Interviewer: This site on the archaeal sulfur reduction protein DsrE mixes acidic side chains with arginines, hydrophobic groups and exposed backbone. How does a nanobody suit all of them at once?

The target is: MTRTLTILLTRGPYVSEAADMAMKTALAARRRGYDVNIFLYLDGAWVSHIVGEKDYNNPGEWLRSAIKRGARVDQCERCTEARDLHQGDINEGIDISGSFRFIDMMSASDRVLTFGG

The starting nanobody is: QVQLVESGGGMVQPGGSLRLSCAASGFTFSNYRMSWVRRAPGKGPEWVSTINSSSNRIDYADSVKGRFTISRDNAKNTLYLQMNSLKPEDTALYYCARDVSRSNLESGYWGQGTQVTVSS

Designer: We can compare each variant with the incumbent, the best design so far. All structures and effects on binding here are computed, with nothing measured in an assay. Numbering runs sequentially along each chain and follows no antibody scheme.

Interviewer: In the binder's CDR1, N31 rests against target I96, and their backbones share a hydrogen bond. Might N31L be expected to bind more poorly?

Designer: No, it is predicted to bind better and becomes the incumbent. L31 keeps both interactions, and its nonpolar side chain plausibly suits isoleucine better. Elsewhere, binder S30 gains a hydrogen bond to target Q87, while binder S101 loses one to the backbone of target F100.

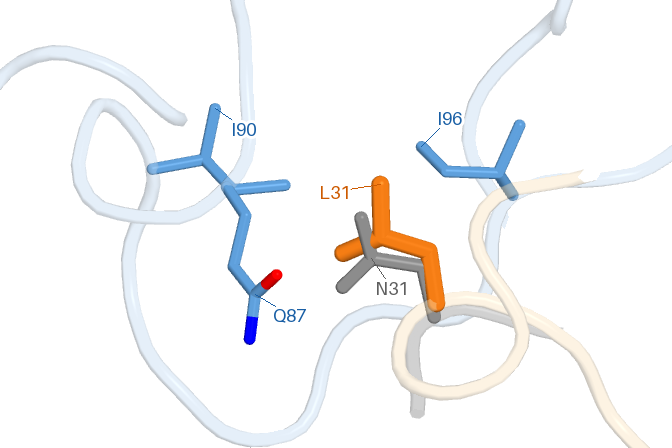
N31L is shown with the old side chain gray, the new one orange, and target Q87, I90 and I96 blue. Each close-up shows one of several predicted models, with close polar atoms joined by dashes; the description keeps to bonds found in a majority of the models.

Interviewer: Binder R33, also in CDR1, forms salt bridges with target D74 and D95 and lies against the like-charged R101. Is R33H a gain or a loss, in your view?

Designer: A predicted loss, so R33 stays. Histidine hydrogen-bonds to both aspartates and still touches R101, but it is mostly neutral and probably cannot replace the charge pairing.

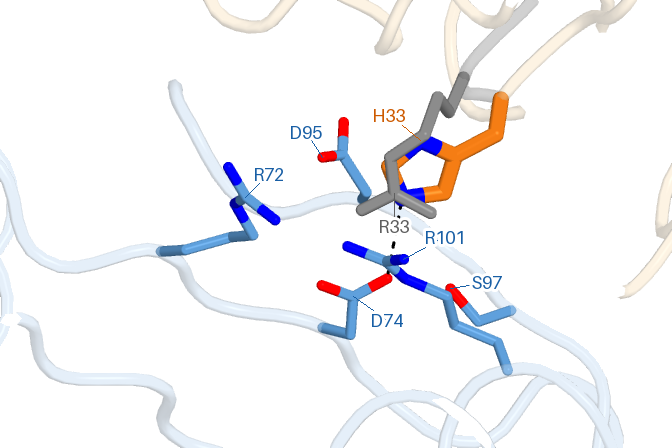
R33H is shown with target D74, D95 and R101.

Interviewer: Consider R33N, replacing that same aspartate-bridging arginine. Does it raise, lower or preserve binding?

Designer: It lowers predicted binding sharply, and the incumbent stands. No reliable pose emerges, so I can only infer that asparagine lacks the reach and charge these aspartates need.

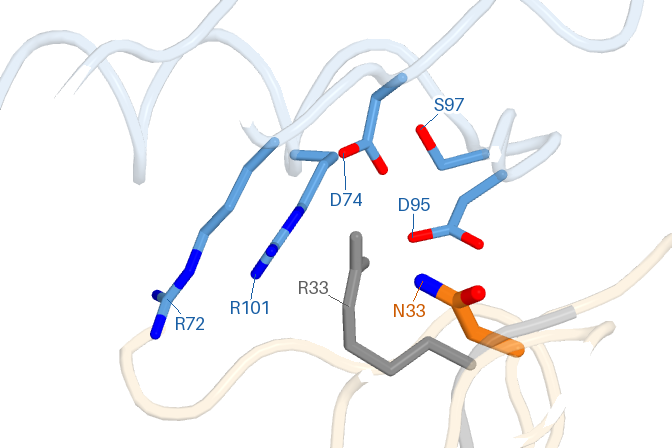
R33N is shown with target D74, D95 and R101.

Interviewer: Binder Y32 in CDR1 hydrogen-bonds to target E77 and leans on both E77 and I96. If Y32E were made, would binding suffer?

Designer: Yes, it is expected to suffer badly, so Y32 stays. The variant cannot be placed with confidence. Repulsion between the new glutamate and E77 is a likely cause.

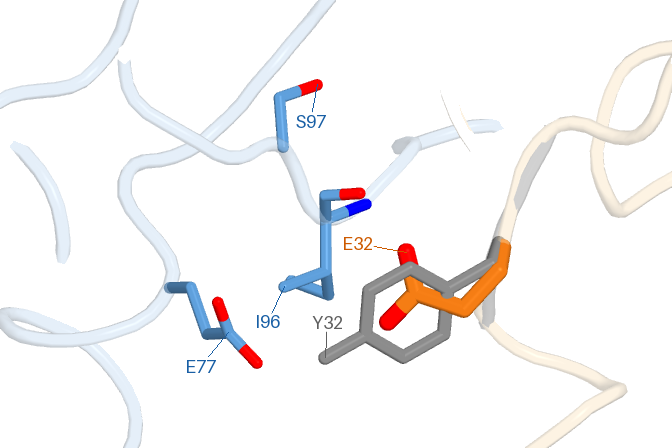
Y32E, laid onto the earlier design's pose, is shown with target E77, I96 and S97.

Interviewer: Binder L31 touches target I96 and bonds to its backbone. Which better describes L31F, a stronger binder than the incumbent or a weaker one?

Designer: A stronger one, as modelled, and it is carried forward. F31 keeps the backbone bond and contacts target H86, Q87 and I90 as well as I96, though binder S30 loses its bond to Q87. The larger ring seems to cover surface that leucine leaves bare.

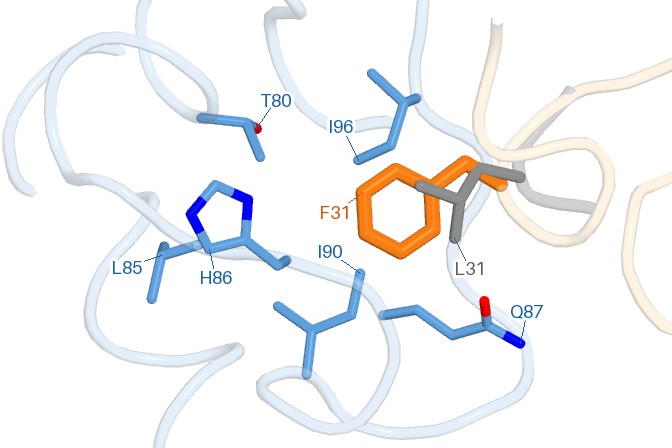
L31F is shown with target H86, Q87, I90 and I96.

Interviewer: Binder S103, in CDR3, has no consistent target contact in this incumbent. Would you keep S103R or drop it?

Designer: Either way, since predicted binding hardly shifts. The incumbent stays. Arginine finds no steady partner either, despite the acidic target D104 nearby.

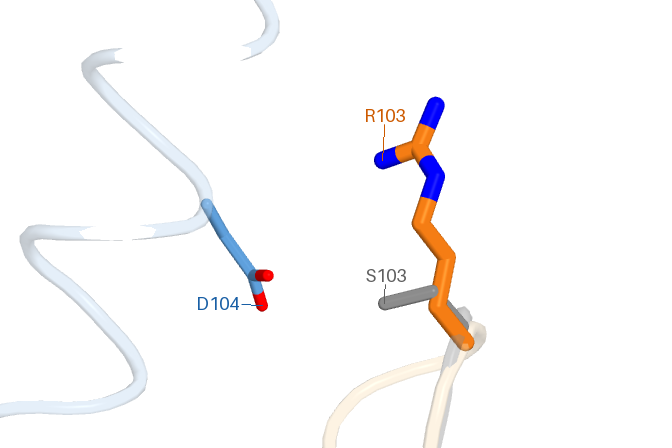
S103R is shown with target D104.

Interviewer: Binder R57, in CDR2, lies against target R72, positive beside positive. Might R57Q, together with S103R at the unengaged serine, be expected to bind more poorly?

Designer: No, similar binding is expected, and neither mutation is adopted. Q57 still touches R72 and hydrogen-bonds to the backbone of target A71, while R103 grazes target D104 and S107. Binder S30 regains its bond to target Q87. These contacts bring no evident benefit.

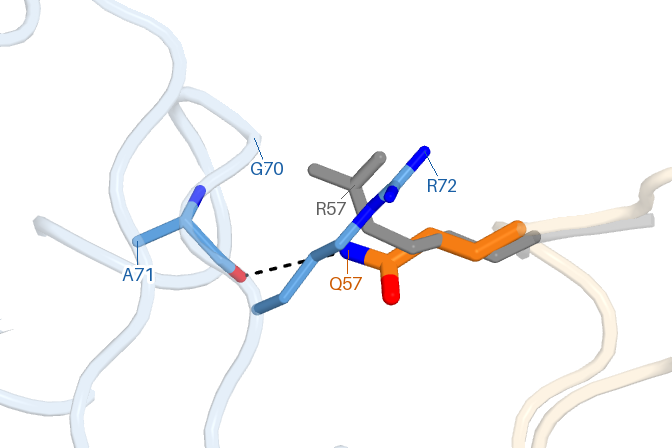
R57Q from the paired variant is shown with target G70, A71 and R72.

Interviewer: Is R57Q alone, removing the binder's charge beside target R72, a gain or a loss?

Designer: Seemingly neither. The prediction is a wash, so R57 remains. Glutamine rests on R72, and the bond from binder S30 to target Q87 returns. The neighboring positive charges apparently cost little here.

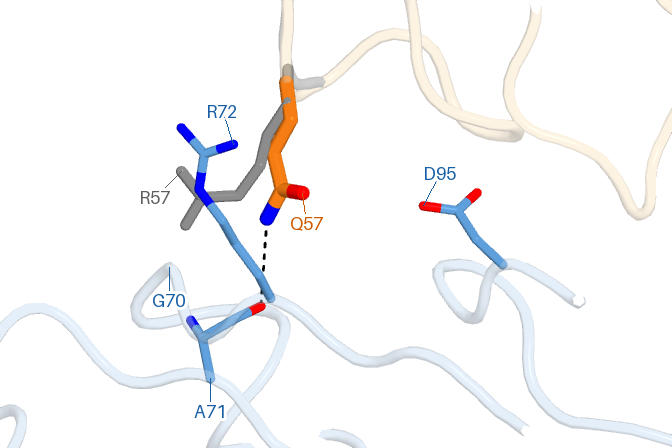
R57Q is shown with target G70, A71, R72 and D95.

Interviewer: Consider R33H with S103R, changing the binder arginine that bridges target D74 and D95 and the serine with no steady partner. Does that raise, lower or preserve binding?

Designer: It greatly lowers computed binding, and the pair is dropped. H33 hydrogen-bonds to D74 and touches D95, without either salt bridge. Binder N52 gains a bond to D95, and binder S53 loses one to the backbone of target I94. R103 forms a salt bridge with target D104, which apparently cannot offset the losses.

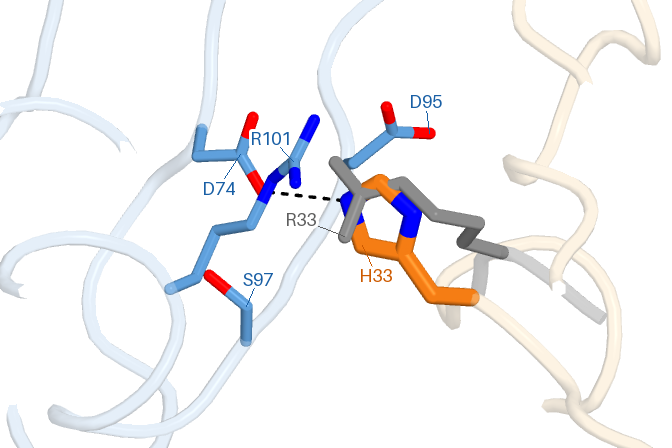
R33H from the paired variant is shown with target D74, D95 and R101.

Interviewer: If R33H alone replaced that bridging arginine in the present incumbent, would binding suffer?

Designer: Yes, severely, according to the prediction, so R33 is retained. There is no trustworthy pose to inspect, but histidine evidently does its damage without S103R.

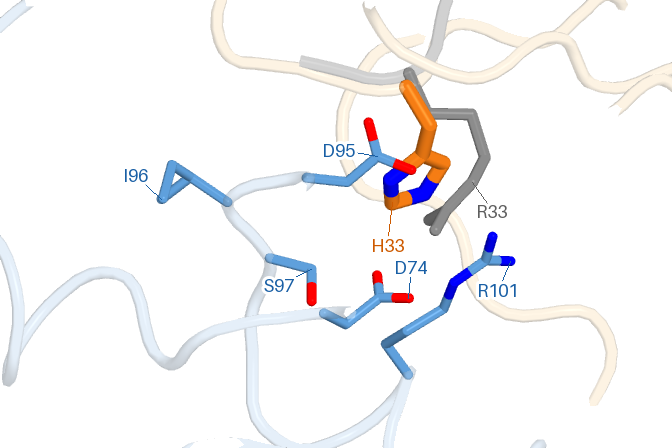
R33H is shown with target D74, D95, I96, S97 and R101.

Interviewer: R57V puts a small hydrophobic group where the binder's arginine meets target R72. Is this variant stronger or weaker than the incumbent?

Designer: Neither. It is predicted to bind about equally, and nothing changes. Valine also rests against R72, suggesting that this position tolerates quite different side chains.

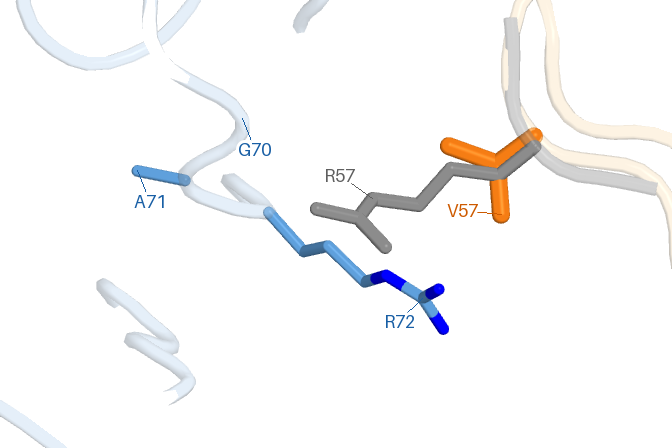
R57V is shown with target G70, A71 and R72.

Interviewer: Binder Y32 still hydrogen-bonds to target E77 and contacts I96. Would you keep Y32K or drop it?

Designer: Keep it, because predicted binding improves. In this new incumbent, K32 forms a salt bridge with E77, touches I96 and hydrogen-bonds to its backbone. Binder R98 gives up its own bridge to E77, and at target Q87, binder S30 gains a bond while binder T28 loses its packing. Charge complementarity is the likely reason, which also fits glutamate's poor showing here.

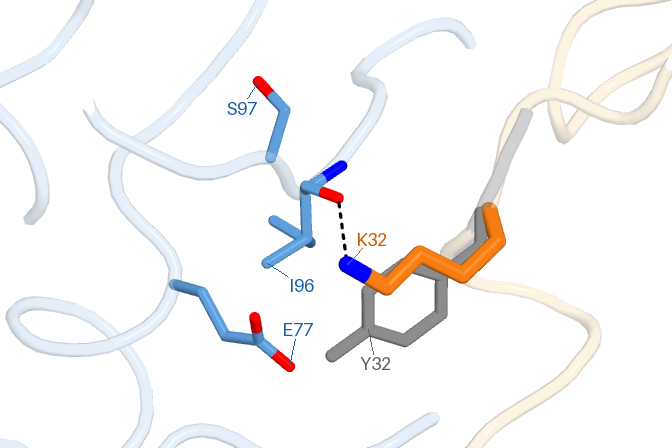
Y32K is shown with target E77, I96 and S97.

Interviewer: Binder T28, in CDR1, now only brushes target Q87, while binder K32 pairs with target E77. Might T28N with K32Y be expected to bind more poorly?

Designer: Yes, poorer binding is expected, so both are set aside. N28 remains marginal, and Y32 resumes its earlier contacts. Binder R98 recovers its bridge to E77, and binder R57 bonds to the backbone of target G70. Losing lysine probably explains the decline, although T28N is not separated from it.

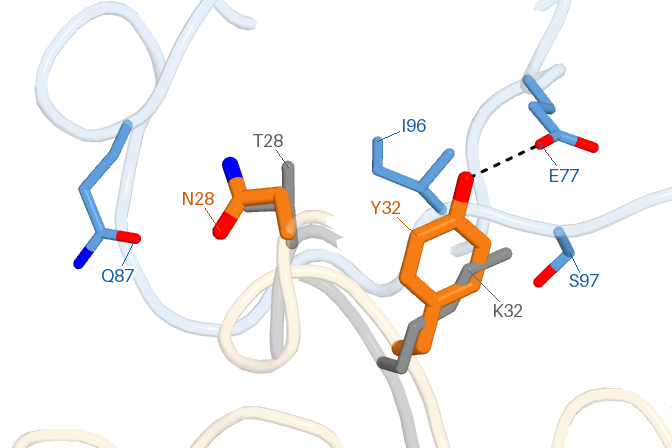
K32Y and T28N are shown with target E77, Q87, I96 and S97.

Interviewer: Binder N56, in CDR2, skims target I67 and G93. Is N56W, combined with K32H at the lysine bridging target E77, a gain or a loss?

Designer: A large predicted loss, leaving the incumbent in place. No dependable pose results. Histidine may forfeit the salt bridge, or tryptophan may crowd the interface, but their effects cannot be told apart.

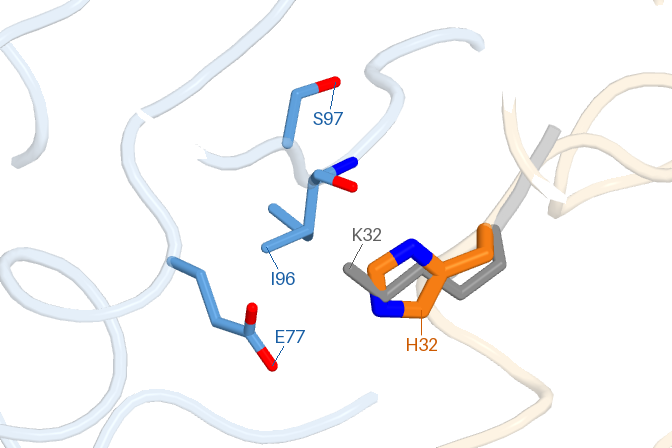
K32H is shown with target E77, I96 and S97.

Interviewer: Consider T28Q with S101H. Binder T28 scarcely reaches target Q87, and S101 in CDR3 scarcely reaches target D104. Does the pair raise, lower or preserve binding?

Designer: It lowers modelled binding and is not kept. Yet Q28 hydrogen-bonds to the Q87 backbone, and H101 bonds to D104 while resting against it and target F100. The contacts do not explain this result.

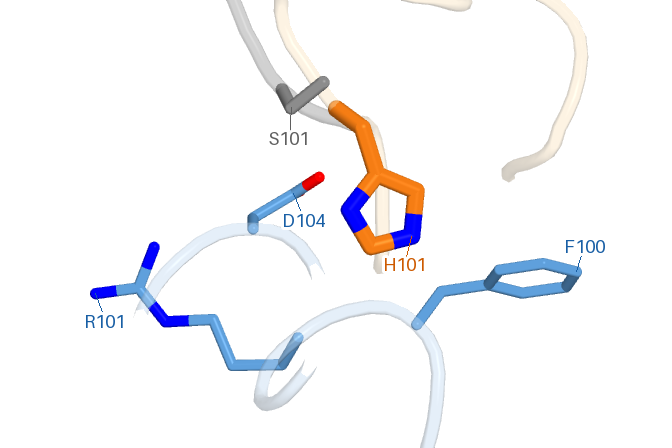
S101H is shown with target F100, R101 and D104.

Interviewer: Binder S30 in CDR1 hydrogen-bonds to target Q87, and S53 in CDR2 bonds to target D95 and the I94 backbone. If S30E and S53R were made, would binding suffer?

Designer: Yes, a steep drop is predicted, so both serines stay. The binding geometry is uncertain. Arginine may be too bulky for the close bonding network around position 53, but the glutamate could also be responsible.

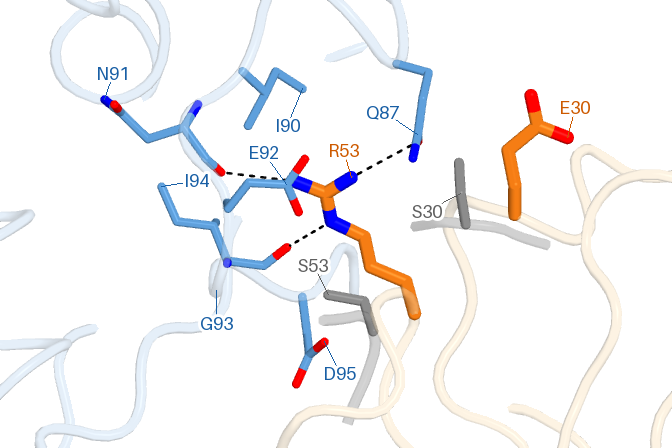
S53R and S30E are shown with target Q87, E92, I94 and D95.

Interviewer: Binder F31 spreads over target H86, Q87, I90 and I96. Does F31L give a stronger binder or a weaker one?

Designer: A weaker one, by prediction, so F31 stays. Leucine holds Q87, I96 and the backbone bond but loses H86 and I90. Although binder S103 gains a bond to target D104, the ring's wider coverage again appears to matter.

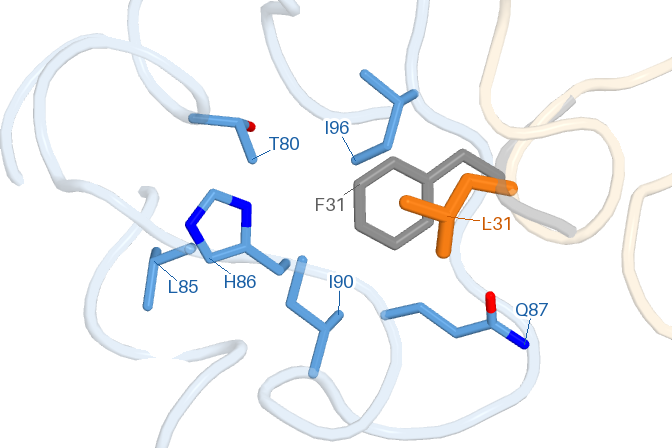
F31L is shown with target H86, Q87, I90 and I96.

Interviewer: Binder R57 still lies beside target R72, and binder S103 lacks a steady contact. With K32 now present, would you keep R57Q plus S103R or drop it?

Designer: Keep it. Computed binding improves, making this the incumbent. Q57 touches R72 and hydrogen-bonds to the backbones of target G70 and A71, while R103 only grazes target D104 and S107. Binder D59 gains a salt bridge with R72, and binder S54 a hydrogen bond to target E92. Removing R57 may let R72 pair with D59, but neither mutation is isolated in this background. The contacts leave unclear why the pair helps only with K32 present.

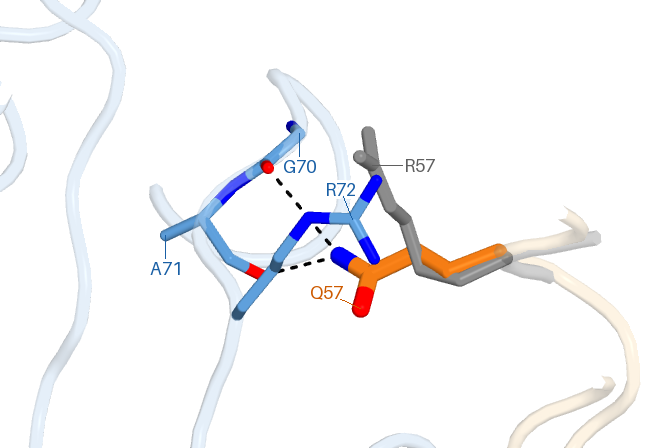
R57Q is shown with target G70, A71 and R72.

Interviewer: Which design ranks best overall?

Designer: That one, carrying N31F, Y32K, R57Q and S103R. It is predicted to bind far better than the start, and its interface is modelled with confidence.

Its sequence is: QVQLVESGGGMVQPGGSLRLSCAASGFTFSFKRMSWVRRAPGKGPEWVSTINSSSNQIDYADSVKGRFTISRDNAKNTLYLQMNSLKPEDTALYYCARDVSRRNLESGYWGQGTQVTVSS

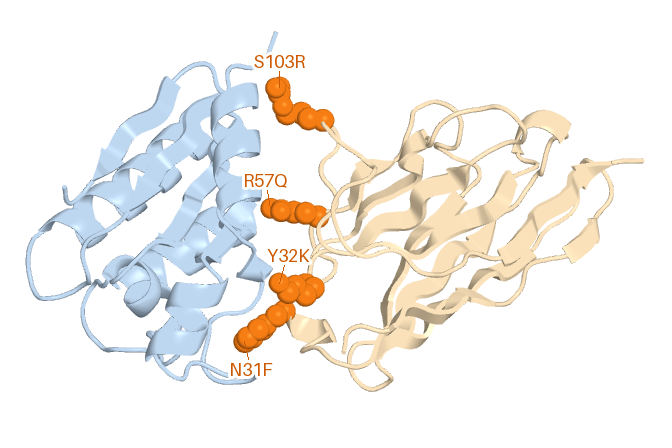
The whole final complex shows the target in pale blue and the binder in pale orange, with side chains that differ from the start as orange spheres.

Interviewer: What does this target want from a binder?

Designer: The predictions favor an interface built on binder positions 31 to 33. Position 31 does best with a broad aromatic ring over target H86, Q87, I90 and I96, with its backbone bonded to I96. Position 32 favors lysine against target E77, and position 33 favors arginine bridging target D74 and D95.

In CDR2, the favored design uses small polar S53 and S54 to bond along target E92 to D95. Neutral binder Q57 meets the target backbone and acidic binder D59 pairs with target R72, although the predicted benefit of Q57 appears only alongside K32 and R103. In CDR3, S101 bonds to target D104.

The predictions argue against replacing binder R33 with a shorter, neutral residue, putting an acid at 32 or shrinking F31. Bulky residues at 53, 56 and 101 deserve caution, though each appears only with a second mutation. Extra contacts alone are no assurance of better predicted binding.